# Shaping a nanobody against the PB1 domain of auxin response factor 5

Our target is the PB1 domain of auxin response factor 5 from Arabidopsis thaliana.

Here is its sequence: RTYTKVQKTGSVGRSIDVTSFKDYEELKSAIECMFGLEGLLTHPQSSGWKLVYVDYESDVLLVGDDPWEEFVGCVRCIRILSPTE

And here is our starting nanobody, numbered sequentially along the chain: DVQLVESGGGLVQAGGSLRLSCAASGFTISDYYMYWGRQAPGKGREWVSGISRLGKRTYYASSVKGRFTISRDNAKNTLYLQMNNLKPEDTALYYCATSLIGGRSSDLMADYWGQGTQVTVSS

Co-folded model of the target and the binder:
Amino acid sequence: RTYTKVQKTGSVGRSIDVTSFKDYEELKSAIECMFGLEGLLTHPQSSGWKLVYVDYESDVLLVGDDPWEEFVGCVRCIRILSPTE
Amino acid sequence: DVQLVESGGGLVQAGGSLRLSCAASGFTISDYYMYWGRQAPGKGREWVSGISRLGKRTYYASSVKGRFTISRDNAKNTLYLQMNNLKPEDTALYYCATSLIGGRSSDLMADYWGQGTQVTVSS
């Protein structure tokens, strides 16, 4: 079982299979579509929206900084942070 | 009052070693991703190395990987950087920083920075 919870404050959380995606571009696009945030997670510096993950040590890290394979092996949940967070 | 105070910098010949320390006060570093950055004269800030809250994951810029080792002692509220095989290109003001969100790119935004400690590597 490889489902990962994706959370955004004020929204119902969703589950995704991170291993079903090829790379960060596909993952971010899918999450954008699920939460109505098209274009906002791919341009975080202009939008202020951030995509972070919690690893199994409870550290919070930016999605996209790690090699894809390392990320897939470490992620426990994903959080969408609005510009005000 | 939150402070990060770096120490351990100095003048060293190429090939030498230095150990930097960053002492935190006013907060507990165990809640934070911690990292070292540096700023060379006439250049922008460069992310150098980061470490997870418990110290189990460490991250290095390609320019220092294999030469520098980051560590933390949460009980002493202190972050360290062991710098080996130093090169003139490593000359910079080294500062430590705290962040609630970790990573290994220059895109990290620190919540708080120290004033830095100067490292000068002569040939």

Every structure we discuss, and every gain, loss or tie, is a computed estimate rather than a measurement.

## 1. Ile101Leu and Gly102Lys

We begin in the binder's CDR3, with Ile101Leu and Gly102Lys together. Ile101 rests against target Val52, Val60, Leu61 and Leu62, while Gly102 forms backbone-to-backbone hydrogen bonds with target Val60 and Leu62.

The prediction flags a possible affinity loss, so the starting design remains our baseline, the best design so far. The variant has no reliable placement on the target, and we cannot separate the effects of its replacements.

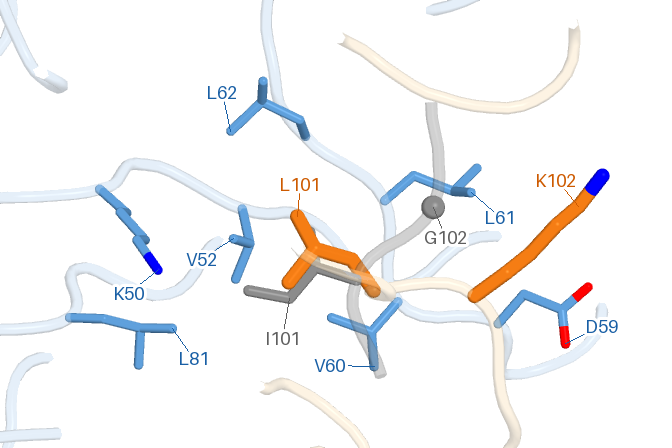
Ile101Leu and Gly102Lys near target Val52, Val60, Leu61 and Leu62, with old side chains gray, new ones orange and target residues blue. The close-ups each come from a single predicted structure, whose polar contacts are dashed; the text follows the consensus of the predictions, so the two can differ.

## 2. Gly102Ala

Now take Gly102Ala alone, which adds just a methyl group where CDR3 pairs with target Val60 and Leu62.

When it is modeled, the complex is destabilized. No convincing bound arrangement emerges, perhaps because pairing with that strand needs glycine's small size or unusual backbone freedom.

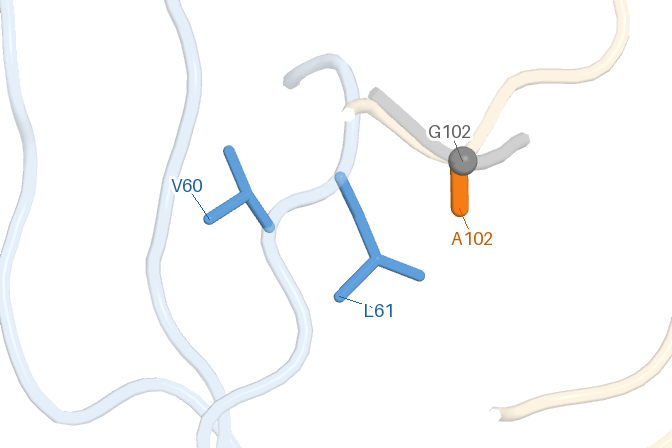
Gly102Ala beside target Val60 and Leu61.

## 3. Arg57Ile

Over in CDR2, we have Arg57Ile. The arginine forms salt bridges with target Asp55 and Asp66, hydrogen-bonds to Tyr53 and lies against Cys74.

This change is predicted to hurt binding. The nanobody's position becomes uncertain, but we can infer that a short hydrocarbon is a poor partner for those acidic groups.

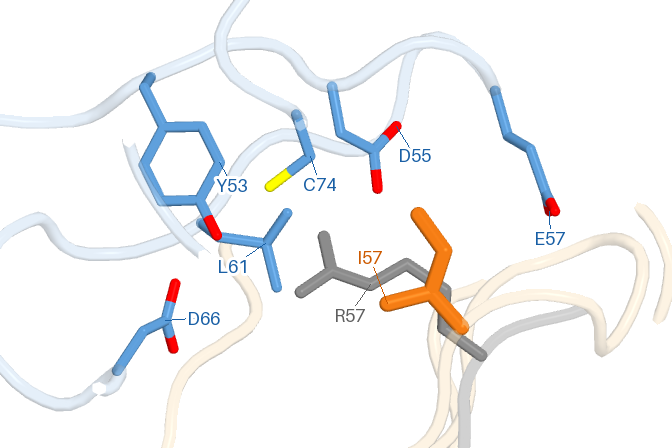
Arg57Ile with target Tyr53, Asp55, Asp66 and Cys74.

## 4. Gly102Tyr

Gly102Tyr puts an aromatic ring on the CDR3 residue whose backbone bonds to target Val60 and Leu62.

Under this variant, interaction with the target is expected to be disfavored. We get no trustworthy geometry; as with alanine, a side chain may obstruct the backbone pairing.

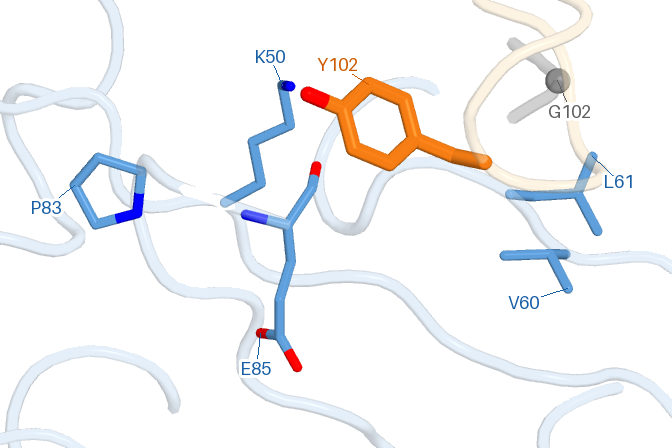
Gly102Tyr, overlaid on the baseline's pose, near target Lys50, Val60 and Leu61.

## 5. Lys56Met

Lys56Met removes a positive charge from CDR2, where the lysine leans on target Glu57.

The calculation flags this as possibly neutral for affinity, and we keep the baseline. Methionine touches target Tyr56 and Glu57 and adds a backbone hydrogen bond to the latter. Its neighbors gain contacts too, but binder Arg104 loses a hydrogen bond to the backbone of target Asp65, so gains and losses may cancel.

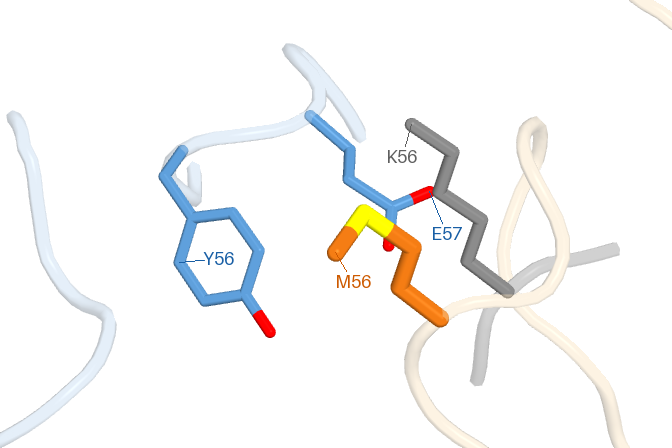
Lys56Met beside target Tyr56 and Glu57.

## 6. Ile101Thr and Asp107Lys

Consider Ile101Thr and Asp107Lys, both in CDR3. Ile101 covers the target's hydrophobic patch of Val52, Val60, Leu61 and Leu62, and Asp107 hydrogen-bonds to target Gln45.

When the pair is modeled, the complex is less stable, with no dependable contacts to inspect. A smaller, polar residue on that patch could be responsible, but so could the charge reversal.

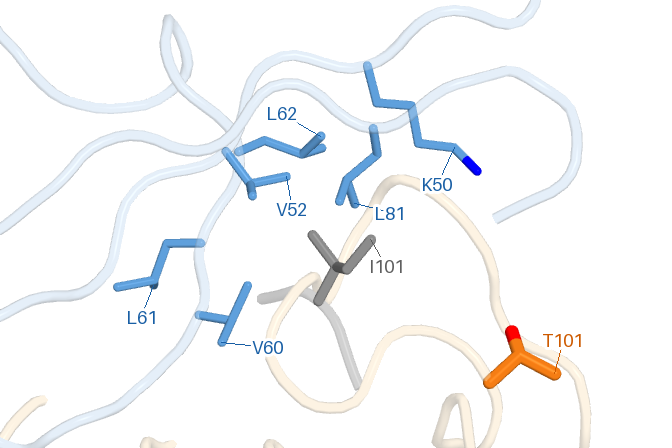
Ile101Thr, overlaid on the baseline's pose, near target Val52, Val60, Leu61 and Leu62.

## 7. Ser52Gly and Gly103Ser

This variant combines Ser52Gly in CDR2 with Gly103Ser in CDR3. Ser52 hydrogen-bonds to target Asp59, while Gly103 only grazes target Leu61 and Asp65.

The double change is predicted to help binding, and it becomes our baseline. Gly52 gives up its hydrogen bond, and Ser103 makes one to target Asp65. The backbones of binder Leu54 and Gly55 now bond to target Glu57, although binder Tyr59 loses its contact with target Leu61. CDR2 may settle more snugly, or the new serine bond may matter more; we cannot credit either replacement alone.

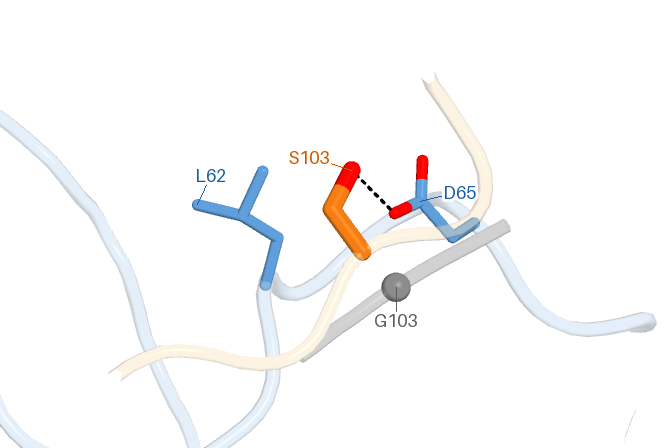
Gly103Ser beside target Leu62 and Asp65.

## 8. Gly102Lys

Here is Gly102Lys by itself. In the new baseline, this glycine still pairs with the backbone of target Val60 and Leu62.

Under this variant, the predicted interaction is strongly disfavored, and no credible docking remains. With alanine, tyrosine and lysine all faring poorly, the likely problem is having a side chain here at all.

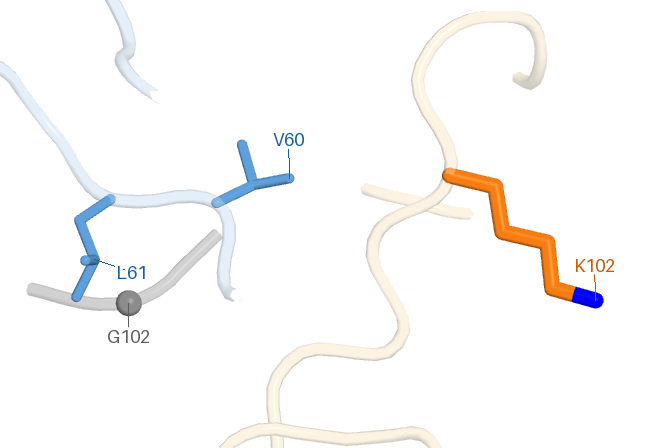
Gly102Lys, overlaid on the baseline's pose, beside target Val60 and Leu61.

## 9. Lys56Leu

Lys56Leu takes us back to CDR2, where the lysine's backbone now hydrogen-bonds to target Glu57.

The prediction flags a possible affinity gain, and we carry the leucine forward. It keeps that bond and nestles against target Tyr56 and Glu57, while binder Arg57 also gains contact with Glu57. Covering the tyrosine ring plausibly helps. But remember that methionine makes similar contacts without a benefit, so leucine's branched shape or the changed baseline may matter.

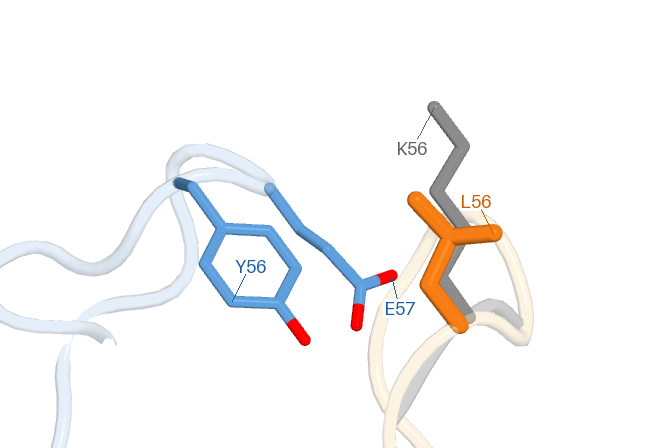
Lys56Leu beside target Tyr56 and Glu57.

## 10. Gly55Ala

Next door, Gly55Ala alters a CDR2 residue that meets target Glu57 through a backbone hydrogen bond.

When it is modeled, the complex is essentially unaffected, and the baseline keeps glycine. The bond survives, though binder Arg57 no longer presses against target Glu57. There seems to be room for a methyl group, but no reward.

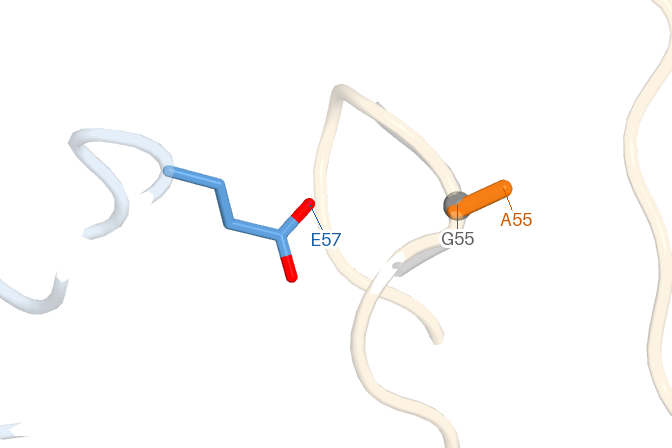
Gly55Ala beside target Glu57.

## 11. Gly55Tyr

Gly55Tyr places a phenol ring at that same backbone contact with target Glu57.

This change is predicted to hurt binding badly. The nanobody cannot be placed with confidence, so we can only suspect that the ring crowds or reshapes the loop.

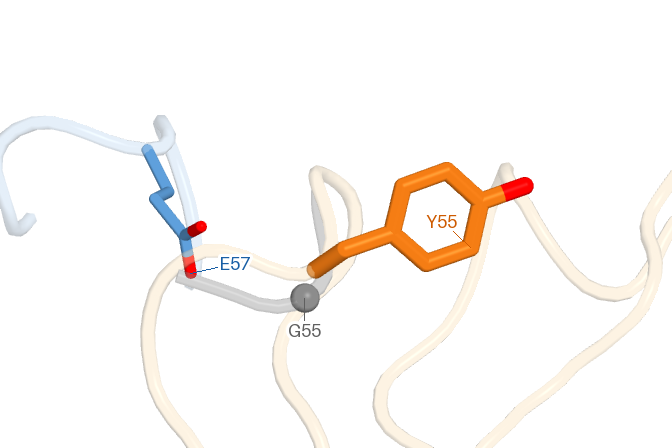
Gly55Tyr beside target Glu57.

## 12. Leu100Arg

In CDR3, Leu100Arg replaces a leucine that only brushes target Val60.

Under this variant, interaction is expected to be favored, and arginine joins the baseline. Yet it makes only glancing contact with target Val60, Leu81 and Glu85, which does not explain the gain. Longer-range attraction to Glu85 and this generally acidic surface is one possibility.

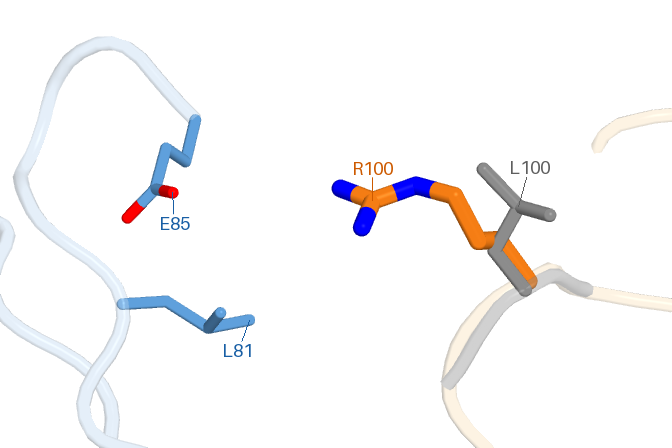
Leu100Arg near target Leu81 and Glu85.

## 13. Gly55Asn

Gly55Asn brings a polar amide to the CDR2 glycine whose backbone bonds to target Glu57.

The calculation flags a possible loss of affinity. That bond persists, while binder Ile101 loses contact with target Leu61. The local contacts offer no clear cause, but the series suggests that this position poorly accommodates side chains larger than alanine's.

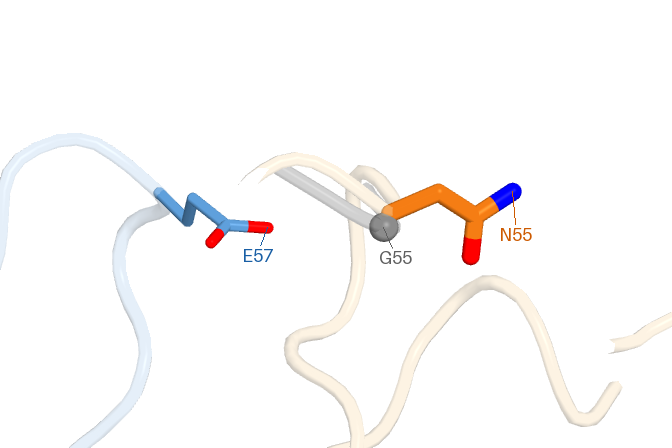
Gly55Asn beside target Glu57.

## 14. Arg57Trp

Now consider Arg57Trp. In the current baseline, this CDR2 arginine forms salt bridges with target Asp55, Asp66 and Glu70. It also hydrogen-bonds to the target's Tyr53, touches Tyr56 and Cys74, and bonds through its backbone to Glu57.

When tryptophan is modeled, the complex is greatly destabilized. The ring merely rests on target Tyr56 and Glu57, and binder Leu56 loses touch with that tyrosine. Aromatic bulk apparently cannot replace the charged network.

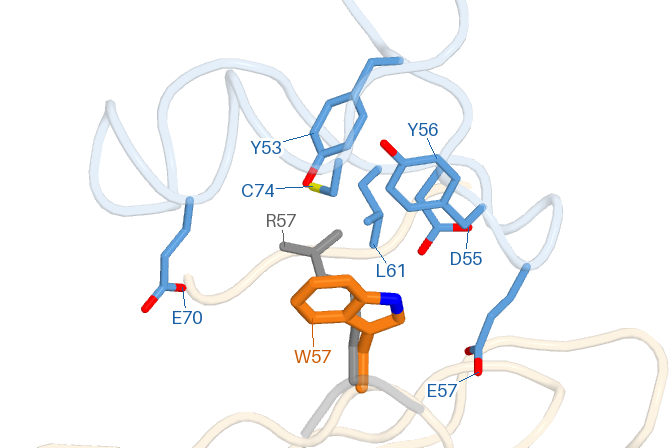
Arg57Trp with target Tyr53, Asp55, Tyr56, Glu57 and Glu70.

## 15. Ser105Phe

Ser105Phe enlarges a CDR3 residue that scarcely reaches target Asp65.

The change is predicted to weaken binding. Phenylalanine does lie against that aspartate, but covering a carboxylate with a nonpolar ring probably costs hydration without supplying a good hydrogen bond in return.

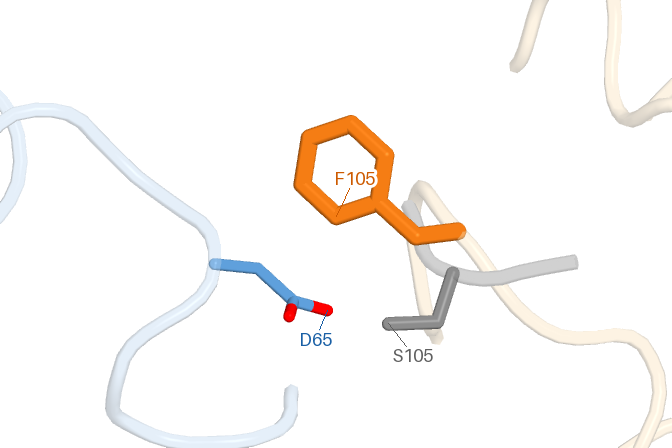
Ser105Phe beside target Asp65.

## 16. Ile101Leu

Ile101Leu now appears alone. In this baseline, the CDR3 isoleucine sits against target Lys50, Val52, Leu61 and Leu62.

Under this variant, the computed interaction is disfavored. Leucine touches much the same target patch, trading Lys50 for Val60. Since both side chains are hydrophobic and equal in size, the position of the branch probably matters.

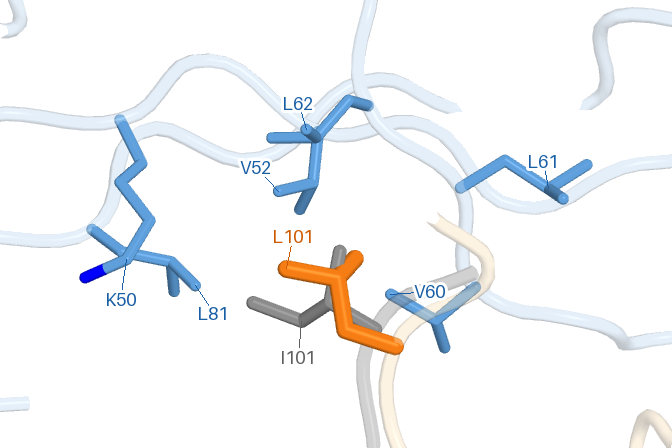
Ile101Leu with target Lys50, Val52, Val60, Leu61 and Leu62.

## 17. Arg57Gln

Arg57Gln substitutes a neutral, polar side chain for the arginine bridging target Asp55, Asp66 and Glu70.

The prediction flags a possible large loss of affinity. Glutamine engages only target Glu57, through packing and a backbone bond, and binder Arg53 gains a backbone bond there too. Polarity seems insufficient without arginine's charge and reach.

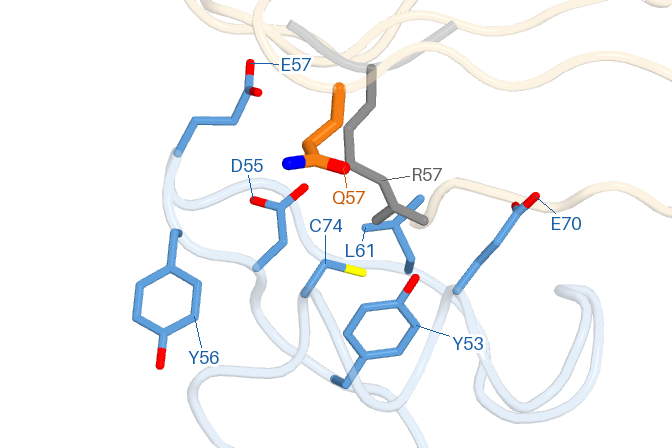
Arg57Gln with target Tyr53, Asp55, Glu57 and Glu70.

## 18. Leu56Arg and Arg57His

Leu56Arg and Arg57His together shift the arginine one place along CDR2. Leu56 lies against target Tyr56 and Glu57, while Arg57 holds the target's acidic cluster.

When both are modeled, the complex is far less stable. Both new residues contact target Glu57, and His57 hydrogen-bonds to target Asp55, but the salt bridges and the packing against target Tyr56 disappear. Binder Leu54 and Gly55 also lose their backbone bonds to target Glu57. We cannot divide the blame, though a neighboring arginine appears to be no substitute.

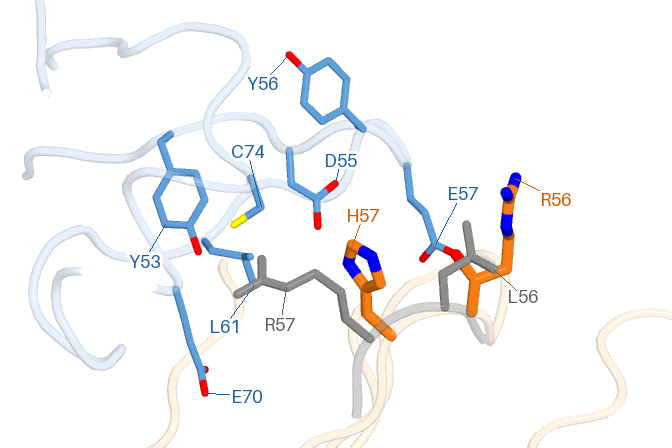
Leu56Arg and Arg57His with target Asp55, Tyr56, Glu57 and Glu70.

## 19. Leu56Asp

Leu56Asp puts a carboxylate where the binder's leucine meets target Tyr56 and Glu57.

This change is predicted to hurt binding severely. Aspartate retains the backbone bond and contact with target Glu57 but loses the tyrosine. Its negative charge now sits close to the glutamate's, so repulsion probably compounds the lost packing.

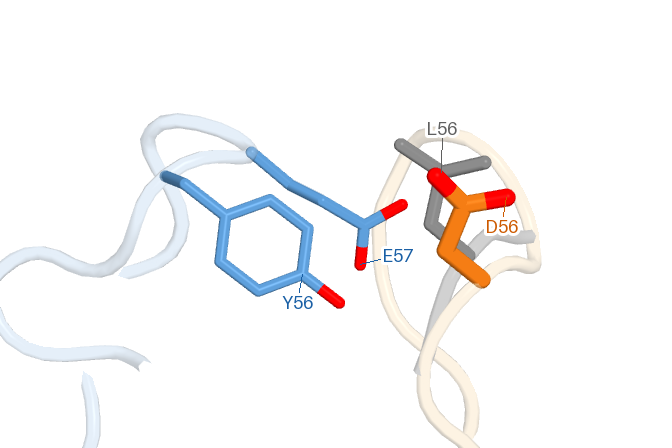
Leu56Asp beside target Tyr56 and Glu57.

## What this target wants

Our best design overall carries Ser52Gly, Lys56Leu, Leu100Arg and Gly103Ser. It is predicted to bind far better than the start, with moderate confidence in the modeled interface.

Here is its sequence: DVQLVESGGGLVQAGGSLRLSCAASGFTISDYYMYWGRQAPGKGREWVSGIGRLGLRTYYASSVKGRFTISRDNAKNTLYLQMNNLKPEDTALYYCATSRIGSRSSDLMADYWGQGTQVTVSS

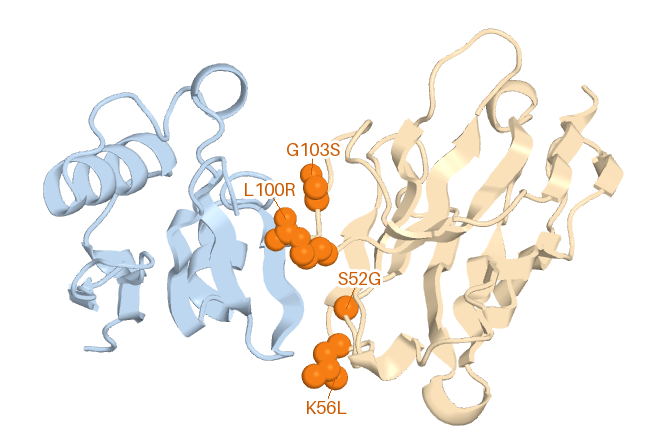
The whole final complex, with the target pale blue, the binder pale orange and side chains that differ from the start as orange spheres.

So what should you take away? In CDR2, the predictions favor a long, positive side chain at binder position 57, with arginine reaching target Asp55, Asp66 and Glu70. Beside it, they favor hydrophobic Leu56 against target Tyr56, and glycine or alanine at binder position 55, where the loop's backbone bonds to target Glu57. Binder Arg53 adds a salt bridge to target Asp59, though no variant tests it.

In CDR3, they favor Ile101 on the target's hydrophobic strand surface and Gly102 for backbone pairing with target Val60 and Leu62. They also prefer arginine to leucine at binder position 100, and support binder Gly52 and Ser103 as a pair.

The predictions argue against replacing binder Arg57, reshaping Ile101, or adding a side chain at 102, bulk at 55, negative charge at 56 or a nonpolar ring at 105. They favor a binder that offers well-placed positive charge to the acidic groups, closely fitted hydrocarbon to the nonpolar patches, and small residues where its backbone must come close.